Antibody replacements against an AlpA family regulator

The target is an AlpA family transcriptional regulator from Thioalkalivibrio, possibly a single domain of the protein.

Target sequence: MYNDTDTATPERLLRLRDVLDRTSMSRSAWYALIQRGEAPAPVKVGAAARWPESAVDAWIRRQVES

The binder is an antibody Fv with this starting sequence: VH: QVQLVQSGAEVKKPGSSVKVSCKASGGSINSNAVSWVRQAPGQGLEWMGWILALLDATNYAQKFQGRVIITADESSNTAYMELNSLKSEDTAVYYCAKLVQSPKYTGRYYDYEIKYIWGQGTMVTVSS VL: DIVLTQTPLSLPVSLGDQASISCRSSQSLVNSNGNNYLHWYLQKPGQSPKLLIYKVSNRASGVPDRFSGSGSGTDFTLKISRVEAEDLGVYFCSQAFYDIYITFGAGTKLELK

A model of the two together, with the target as the first chain:
Amino acid sequence: MYNDTDTATPERLLRLRDVLDRTSMSRSAWYALIQRGEAPAPVKVGAAARWPESAVDAWIRRQVES
Amino acid sequence: QVQLVQSGAEVKKPGSSVKVSCKASGGSINSNAVSWVRQAPGQGLEWMGWILALLDATNYAQKFQGRVIITADESSNTAYMELNSLKSEDTAVYYCAKLVQSPKYTGRYYDYEIKYIWGQGTMVTVSS
Amino acid sequence: DIVLTQTPLSLPVSLGDQASISCRSSQSLVNSNGNNYLHWYLQKPGQSPKLLIYKVSNRASGVPDRFSGSGSGTDFTLKISRVEAEDLGVYFCSQAFYDIYITFGAGTKLELK
């Protein structure tokens, strides 16, 4: 388990466009994964939906290593 | 700690509409999906649709497409299911169910423990 | 559309028996992008359904270890090693496959002989 010193870069919040680009998922496929609990749900920032970059990258890592 | 409380039973005539509410407490209605599922007397469960309210996304089962409208109101922390053009076959208990994820660390990445929280159900009776 | 076929539809038991309930999917629930998304619920009389097993074999929080799930692809099984009175009710399998639809089996009523 890595400690906090391995995560020097601040957490970023991604918008949907950024998430779909990183994951190469369509919008409908991404939403289907979210609703069944297999992808990170967004957080609310003001009126907007955003995803923590670390959550999206962890999801990608899981896909690559499974 | 998430709880869902639904509106009370309703008796409706054929051709009318019903709108069932599902109020969340202990968590946001927007945090993940809310599904609506019905159960006719003595029958199994039938999924009607889901909403991801923060994403303005809905999806309806083909059987209900055109008759069902699922919405959510963030300010009241409440989801709604409206079913139009009611028929006697729509007599059922209507449930809302909410997905709750809990991250589970596996040493390299996060997995998710999945939990569905169900409302108490709302009986809708359609009779002439 | 994915159809889930449960057998048996009624399962009479005595307390202490082992019980086994089958769920068969019309299509494989495993594809290149996902895992088996087959879940089991118990509905007791007058209550809403409660999740027992998620993703084939994972017990939900608070579910006793006498419940176990297994299977892959199209064939899935729920087992109860020693039936207790609180286990009586209707068991449903469900799937939330890669596409956007959720379906349920017709249910298996676990009841006393």

The site covers the target helix bearing Tyr31, Ile34, Gln35 and Arg36, the following loop from Gly37 to Pro42, nearby strands, and a later helix bearing Arg61 and Arg62. Target residues have no prefix, while H: and L: mark the antibody's heavy and light chains, each numbered sequentially.

All structures and binding changes here are computed predictions, unconfirmed by measurement. Each mutant is built on and compared with the current lead, initially the starting design.

1. Q: Should the combination of H:Ala57Trp, H:Tyr109Asp and L:Ile102Tyr be avoided? A: Yes, predicted binding drops, and the lead stays. In the lead, H:Ala57 rests against Tyr31, H:Tyr109 lies on Arg62, and L:Ile102 grazes Gln35. The mutant has no reliable pose, so its contacts are unknown. The larger rings may crowd the helix, but no single replacement can be blamed.

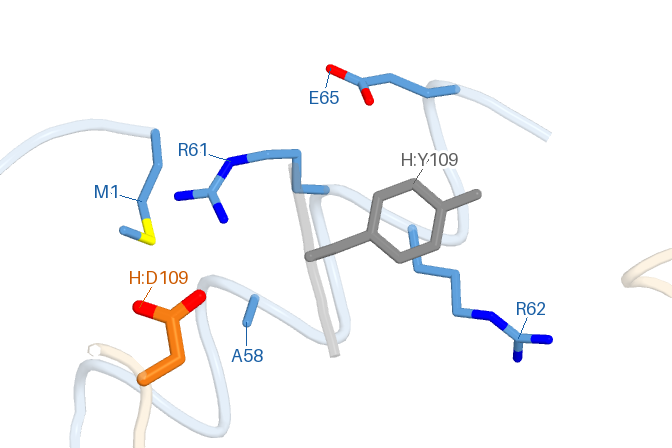
H:Tyr109Asp near Ala58, Arg61, Arg62 and Glu65, with the mutant laid onto the earlier pose; close-ups show old side chains in gray, new ones in orange and target residues in blue. Dashes in these pictures mark polar contacts in a single prediction; only those that persist from model to model count as bonds in the text.

2. Q: I'm tempted to drop L:Ile100Gly from the panel. Would that mean missing a better binder? A: Yes, keep it; it is predicted to bind better and becomes the current lead. The isoleucine in CDR-L3 packs against Ala32, whereas glycine only brushes Ala32 and Gln35. Reduced contact does not itself explain a gain, but glycine's backbone freedom may help the loop settle beside the helix.

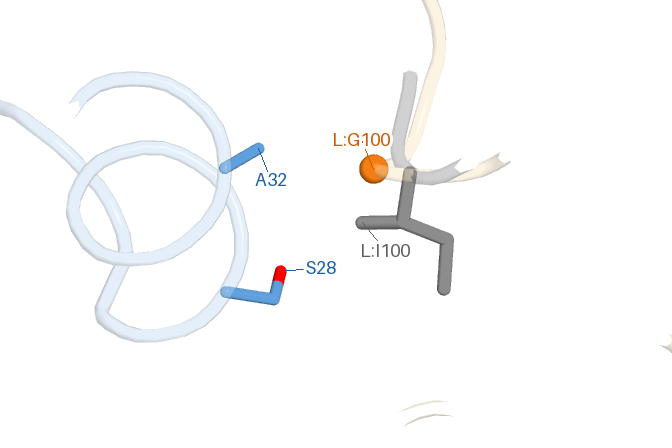
L:Ile100Gly with target Ser28 and Ala32.

3. Q: What's the binding verdict on H:Tyr112Asp with L:Phe97Leu? A: Indifferent: no real change is predicted, and neither is kept. H:Tyr112 lies against Glu38, while the aspartate instead forms a salt bridge with Arg62, and H:Tyr109 loses its packing on that arginine. These changes may cancel. L:Leu97 retains the hydrogen bond to Arg36, which comes from its backbone and needs no aromatic ring.

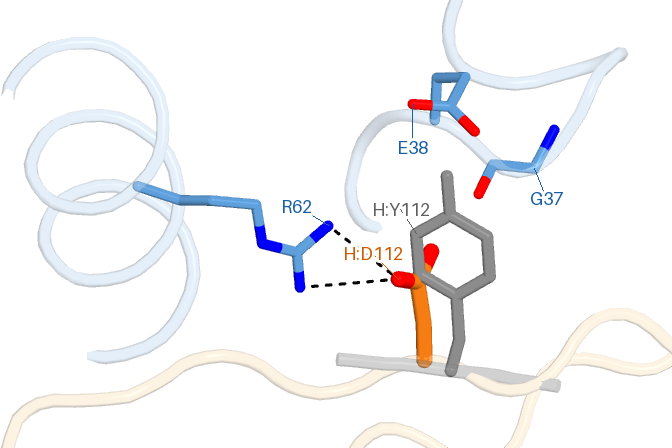
H:Tyr112Asp with target Gly37, Glu38 and Arg62.

4. Q: Is the set H:Tyr105Lys, L:Asn31Asp and L:Gly100Leu an upgrade? A: No, more of a sidegrade in the prediction, so the lead stands. Neither H:105 nor L:31 holds a steady target contact before or after, leaving the new charges without partners. L:Leu100 restores packing on Ala32, while the H:Tyr109 contact with Arg62 and the L:Ala96 contact with Arg36 disappear. A larger residue at L:100 is thus tolerated in this company.

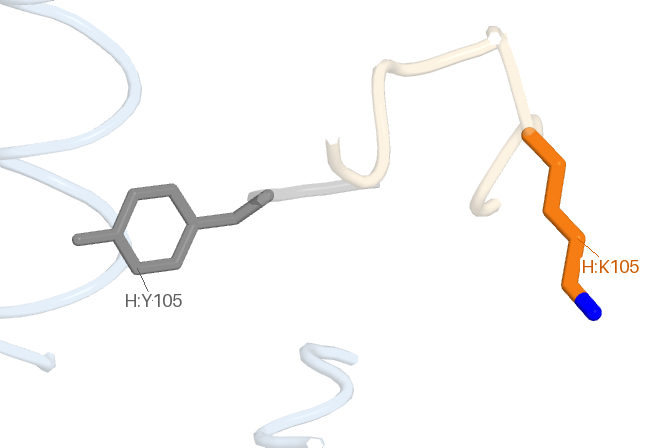
H:Tyr105Lys, with the old binder laid onto the new pose and no target residue close enough to draw.

5. Q: Tell me if combining H:Tyr105Arg, H:Tyr116Ile and L:Phe97Val compromises binding. A: No, predicted binding is intact but no better, and the lead is unchanged. H:Arg105 reaches Asp4 for a salt bridge where tyrosine had no steady partner. H:Ile116 gives up faint contact with Gln35 and Arg36, H:Tyr109 leaves Arg62, and L:Val97 keeps the backbone bond to Arg36. An exposed salt bridge competes with water, which may limit its value.

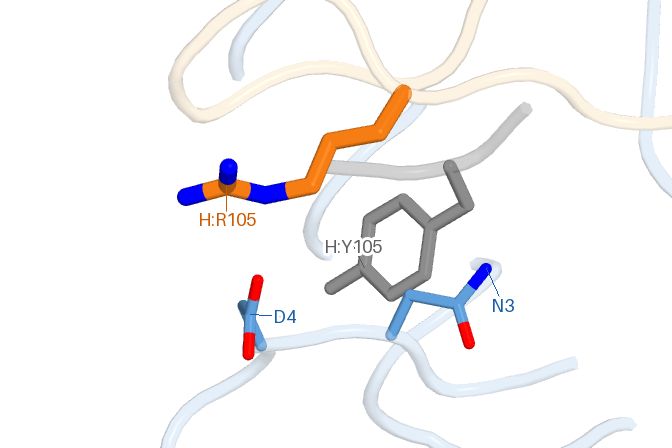
H:Tyr105Arg near target Asn3 and Asp4, with the old binder laid onto the new pose.

6. Q: Should L:Tyr37Leu with L:Ala96Asn be avoided? A: No, the pair boosts predicted binding, and both enter the current lead. Each position keeps its partners, L:37 against Arg36 and Glu38, and L:96 against Arg36. Elsewhere, L:Asn31 gains a hydrogen bond to Glu38, H:Tyr109 packs on Arg61, and L:Lys55 no longer sits near the like-charged Arg62. The benefit may come from this resettling, though it cannot be assigned to either replacement.

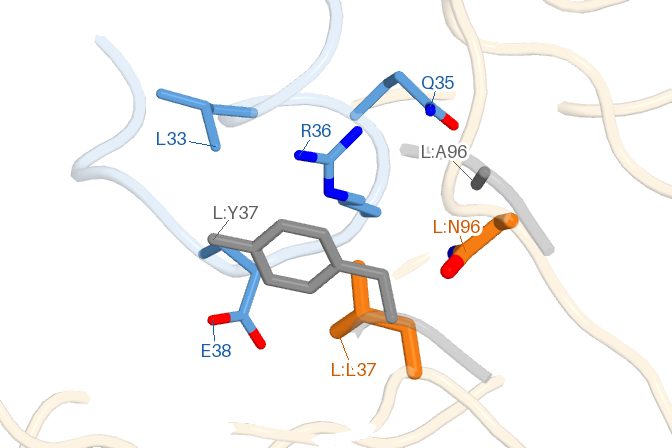
L:Tyr37Leu and L:Ala96Asn with target Leu33, Gln35, Arg36 and Glu38.

7. Q: I'm tempted to drop L:Asp99Asn. Would that mean missing a better binder? A: No, drop it; predicted binding declines. Both side chains only skim Ala32, so direct contact does not explain the loss. H:Leu52 comes off Gln35, and H:Tyr110 trades Ala39 and Trp59 for Ala55. Removing the negative charge may alter how the antibody sits on this arginine-rich target.

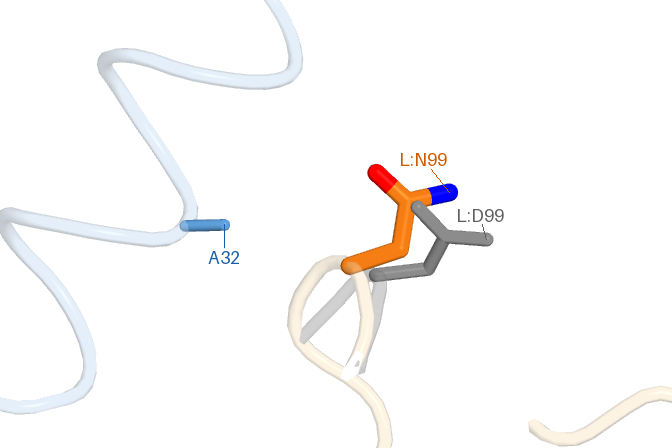
L:Asp99Asn beside target Ala32.

8. Q: What's the binding verdict on H:Leu52Ile? A: Unfavorable: weaker binding is predicted, so leucine stays. In CDR-H2 it touches Tyr31, Ile34 and Gln35, whereas isoleucine misses Tyr31. The hydrogen bond from H:Asn32 to the Ile34 backbone also goes. The two side chains are similarly hydrophobic, so shape probably matters: isoleucine branches closer to the backbone and fills the space differently.

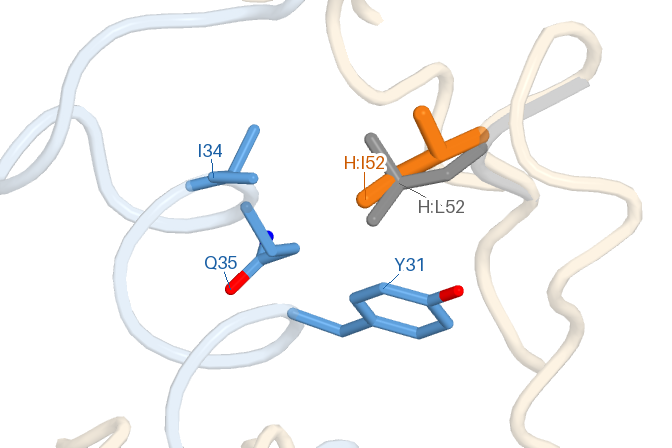
H:Leu52Ile with target Tyr31, Ile34 and Gln35.

9. Q: Is the set H:Ala33Leu, H:Leu52Val and L:Asn33Ile an upgrade? A: No, it is a large predicted downgrade and is discarded. In the lead, H:Ala33 sits against Gln35, H:Leu52 spans Tyr31, Ile34 and Gln35, and L:Asn33 hydrogen-bonds to Gln63. No dependable pose emerges for the mutant. Valine shares isoleucine's early branch, but crowding at Gln35 or losing the polar group facing Gln63 could also contribute.

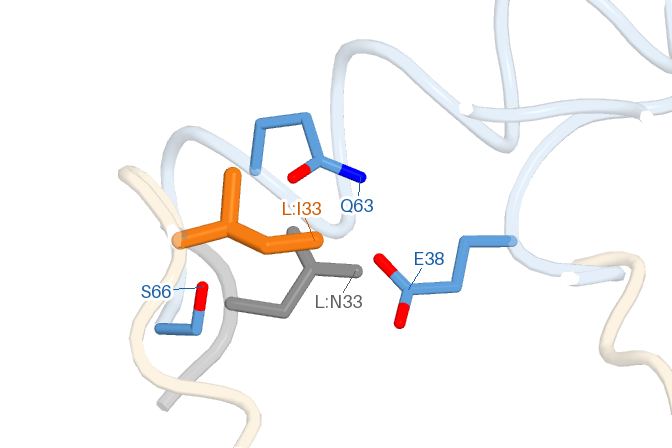
L:Asn33Ile with target Glu38, Gln63 and Ser66.

10. Q: Tell me if combining H:Ser31Ile, H:Ile114Gln and L:Leu37Gln compromises binding. A: Yes, predicted binding is compromised, and the lead holds. H:31 stays in marginal contact with Ala41 and Pro42. H:Gln114 turns a light touch into a hydrogen bond to the Arg36 backbone, and L:Gln37 keeps leucine's packing while bonding to Glu38. However, H:Asn32 and H:Gln101 lose their bonds to the backbones of Ile34 and Ala39, and H:Tyr110 leaves Trp59. The new polar contacts apparently do not repay those losses.

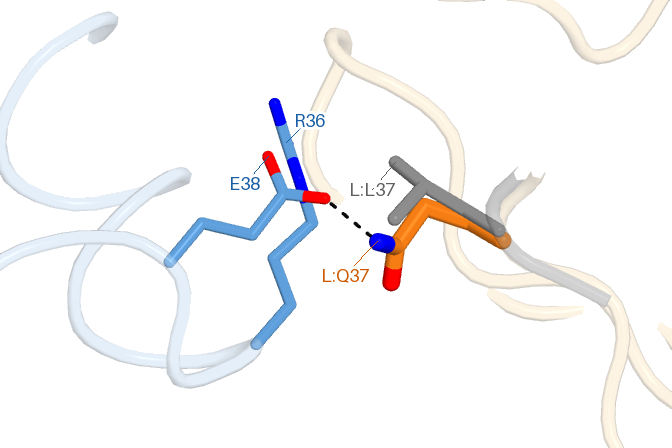
L:Leu37Gln with target Arg36 and Glu38.

11. Q: Should the combination of L:Lys55Thr, L:Phe97Gly and L:Gly100Asp be avoided? A: Not necessarily; it is predicted to be neutral, though it is not adopted. L:55 has no steady partner in either design, and L:Asp100, like glycine, just grazes Ala32. L:Gly97 loses the backbone bond to Arg36. H:Gln101 gains a bond to the Gly37 backbone, while H:Asn32 loses its bond to Ile34 and H:Tyr110 leaves Ala39 and Trp59. The contacts do not explain why these losses cost so little.

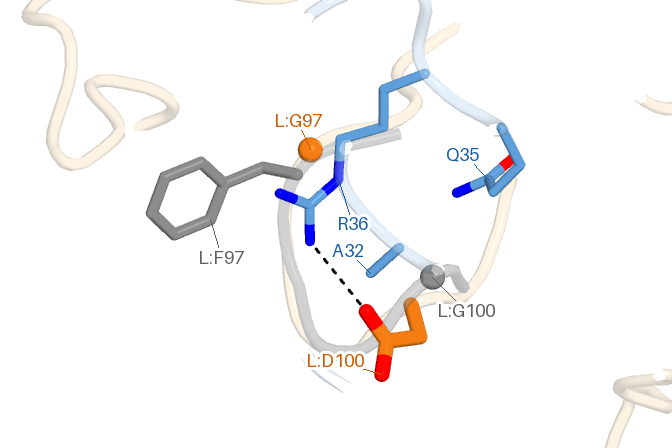
L:Gly100Asp and L:Phe97Gly with target Ala32, Gln35 and Arg36.

12. Q: I'm tempted to drop L:Gly100Thr. Would that mean missing a better binder? A: No, let it go; binding is expected to decline. Threonine loses glycine's light contact with Ala32 and Gln35. H:Tyr112, H:Ile114 and L:Asp99 gain packing, but H:Arg108 and H:Tyr109 lose contacts with Arg61, Arg62 and Glu65. Threonine and isoleucine both branch near the backbone and both trail glycine, which suggests that this loop dislikes such a constraint.

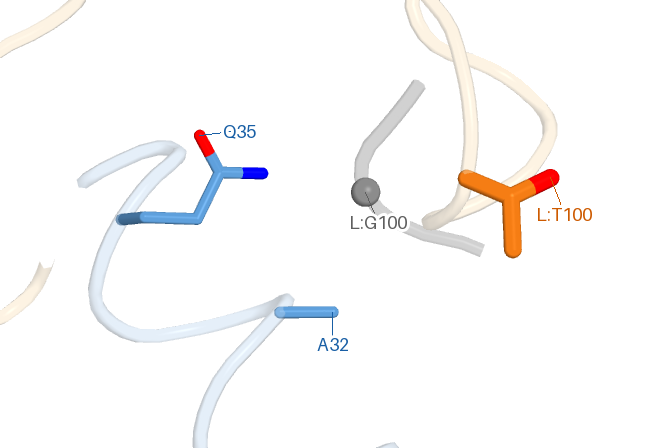
L:Gly100Thr with target Ala32 and Gln35.

13. Q: What's the binding verdict on H:Leu55Ser with H:Gln101Lys? A: Unfavorable: much weaker binding is predicted, and both are rejected. In the lead, H:Leu55 nestles among Tyr31, Pro42 and Trp51, and H:Gln101 bonds to the Ala39 backbone. The mutant cannot be placed with confidence. Serine is probably a poor fit for that hydrophobic pocket, and lysine may not reproduce the amide's bond, but their effects are not separated.

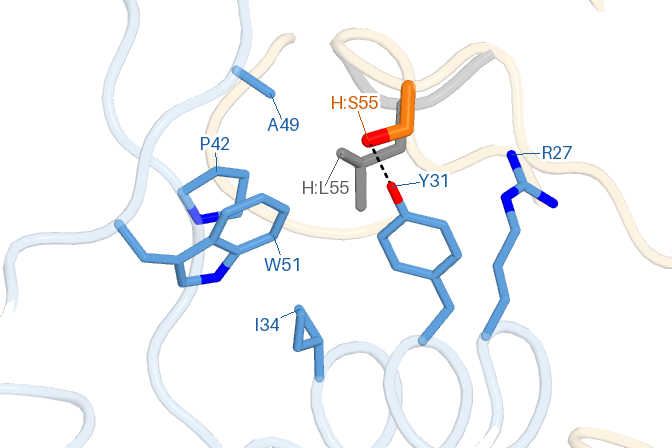
H:Leu55Ser with target Tyr31, Ile34, Pro42, Ala49 and Trp51.

14. Q: Is the set H:Arg108Gln, H:Ile114Trp and L:Gly100Met an upgrade? A: No, it is a steep predicted downgrade, and the lead remains. H:Gln108 keeps its backbone bond to Arg61 but loses arginine's packing there, and neighboring H:Tyr109 comes away from Arg61 and Glu65. H:Trp114 loses isoleucine's slight contact with Arg36 and Gly37. L:Met100 packs on Ala32 and H:Tyr112 on Pro40, yet these gains may be too small to offset CDR-H3 loosening from the later helix.

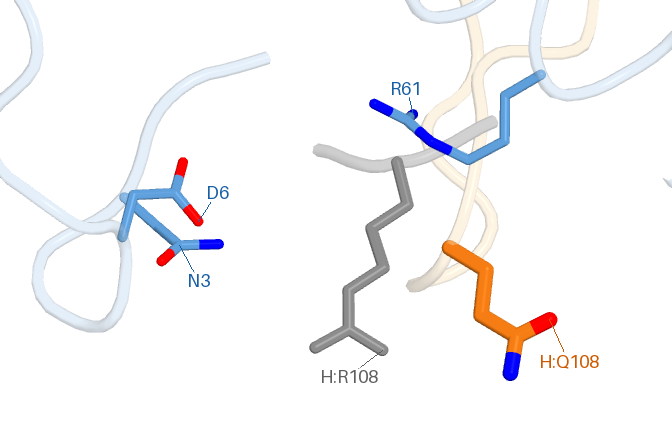
H:Arg108Gln with target Asn3, Asp6 and Arg61.

15. Q: Tell me if combining H:Tyr105Arg, L:Asn31Phe and L:Phe97Asp compromises binding. A: It doesn't; it strengthens predicted binding, and all three join the current lead. H:105 moves from grazing Ser54 to packing on Thr5. L:Phe31 exchanges a hydrogen bond to Glu38 for packing on Arg36, and L:Asp97 keeps the backbone bond to Arg36. H:Gln101 engages Gly37 and H:Tyr112 meets Pro40, while H:Tyr110 leaves Ala39, Pro40 and Trp59. An aromatic ring and a nearby negative charge could both suit Arg36, but the credit belongs to the set, especially as H:Tyr105Arg also appears in neutral mutant 5.

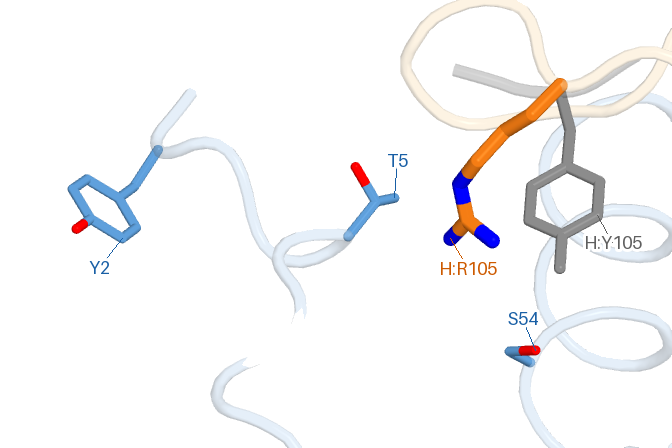
H:Tyr105Arg with target Tyr2, Thr5 and Ser54.

16. Q: Should the combination of H:Leu99Tyr, H:Gly107Phe and H:Tyr109Lys be avoided? A: Yes, predicted binding drops sharply, so none is kept. H:Leu99 packs on Gln35, whereas tyrosine lies against Arg36 and Gly37 and bonds to the Arg36 backbone. H:107 has no steady contact either way, and H:Lys109 loses tyrosine's packing on the positively charged Arg62. L:Tyr98 gains a bond to Arg36, but those from H:Asn32 to Ile34, H:Trp50 to Gln35 and H:Gln101 to Ala39 vanish. Extra bulk may be disturbing the center of the interface.

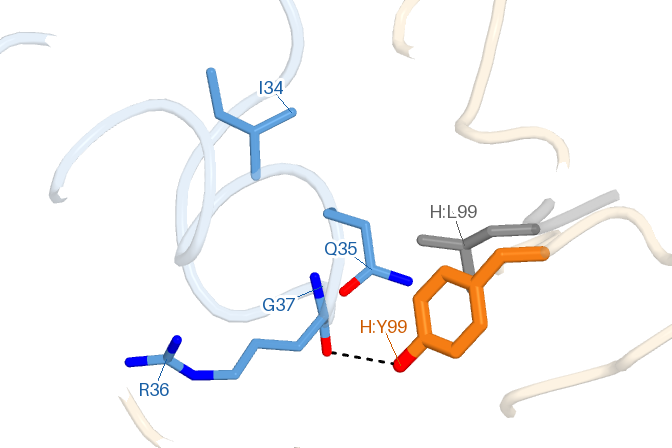
H:Leu99Tyr with target Ile34, Gln35, Arg36 and Gly37.

17. Q: I'm tempted to drop H:Leu54Ile with L:Asn96Glu. Would that mean missing a better binder? A: No, drop the pair; predicted binding declines steeply. H:Leu54 packs against Pro42, Lys44 and Ala49, while isoleucine only skims Pro42 and Lys44. L:Glu96 keeps asparagine's contacts with Gln35 and Arg36 and adds a salt bridge to the latter. The pose shifts, however: H:Trp50 reaches Tyr31 and L:Asp99 reaches Ser28, but H:Leu52 leaves Tyr31, and the bonds from H:Asn32 to Ile34 and H:Trp50 to Gln35 break. Either replacement could drive the shift.

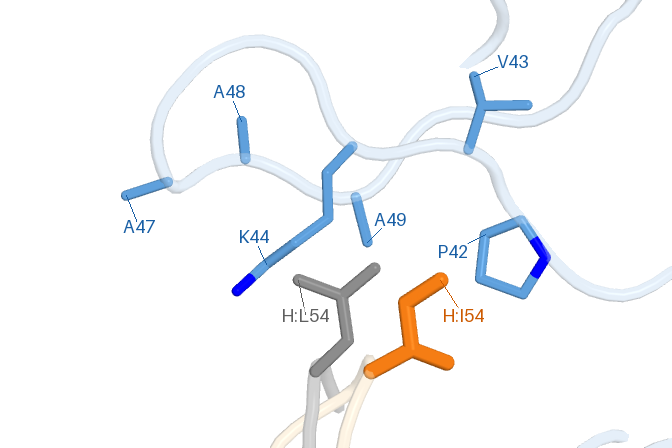
H:Leu54Ile with target Pro42, Val43, Lys44 and Ala49.

18. Q: What's the binding verdict on H:Leu55Trp? A: Unfavorable: far weaker binding is predicted, and leucine stays. It fits among Tyr31, Pro42 and Trp51, whereas tryptophan yields no credible pose. This replacement is made alone, so hydrophobicity is evidently not enough, and the ring is probably too large. Together with the serine in mutant 13, this suggests a pocket suited to a medium nonpolar side chain.

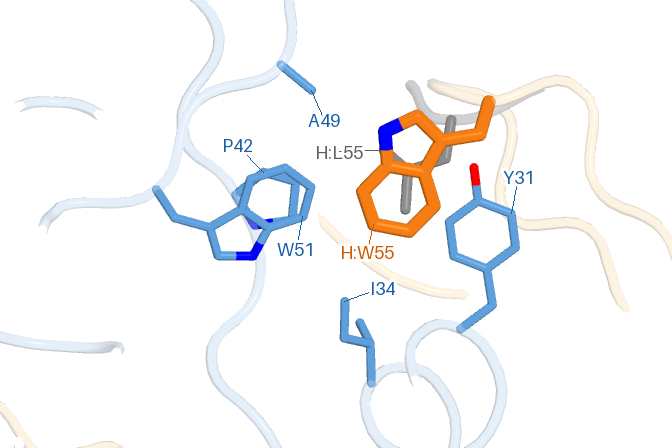
H:Leu55Trp with target Tyr31, Ile34, Pro42, Ala49 and Trp51.

The best design overall is mutant 15, which carries H:Tyr105Arg, L:Asn31Phe, L:Tyr37Leu, L:Ala96Asn, L:Phe97Asp and L:Ile100Gly. It is predicted to bind far better than the start, with a confidently modelled interface.

Final sequence: VH: QVQLVQSGAEVKKPGSSVKVSCKASGGSINSNAVSWVRQAPGQGLEWMGWILALLDATNYAQKFQGRVIITADESSNTAYMELNSLKSEDTAVYYCAKLVQSPKRTGRYYDYEIKYIWGQGTMVTVSS VL: DIVLTQTPLSLPVSLGDQASISCRSSQSLVFSNGNNLLHWYLQKPGQSPKLLIYKVSNRASGVPDRFSGSGSGTDFTLKISRVEAEDLGVYFCSQNDYDGYITFGAGTKLELK

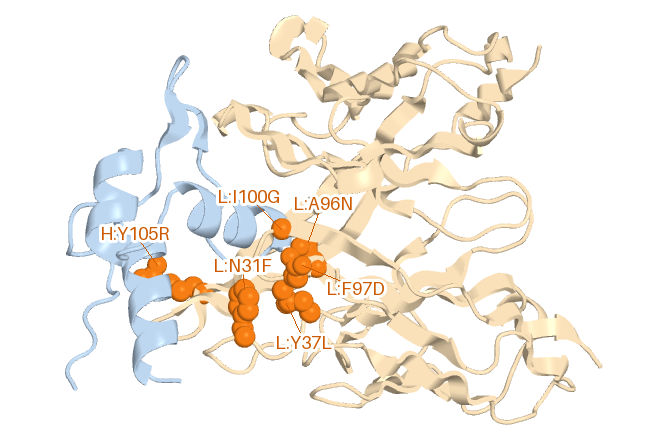
The whole final complex, with the target in pale blue, the binder in pale orange and side chains that differ from the start as orange spheres.

What does this target want from a binder? The predictions favor leucines at H:52, H:54 and H:55 covering the surface formed by Tyr31, Ile34, Pro42, Ala49 and Trp51, with H:Glu74 pairing with Lys44 at its edge. Around Gln35 they favor retaining H:Ala33, H:Trp50 and H:Leu99, flanked by the amides of H:Asn32 and H:Gln101, which bond to the target's backbone. H:Arg108 and H:Tyr109 lie along Arg61 and Arg62.

All the retained sets include light-chain changes near Ala32, Arg36 or Glu38. The favored arrangement has an aromatic ring at L:31, leucine at L:37, an amide at L:96 and flexible glycine at L:100, with aspartate kept at L:99. L:97 bonds through its backbone and accepts varied side chains.

The predictions argue against isoleucine at H:52, tryptophan at H:55, threonine at L:100 and asparagine at L:99, each tested alone. Less directly, they discourage added bulk near Gln35, and new salt bridges or hydrogen bonds that come at the expense of the heavy chain's existing fit.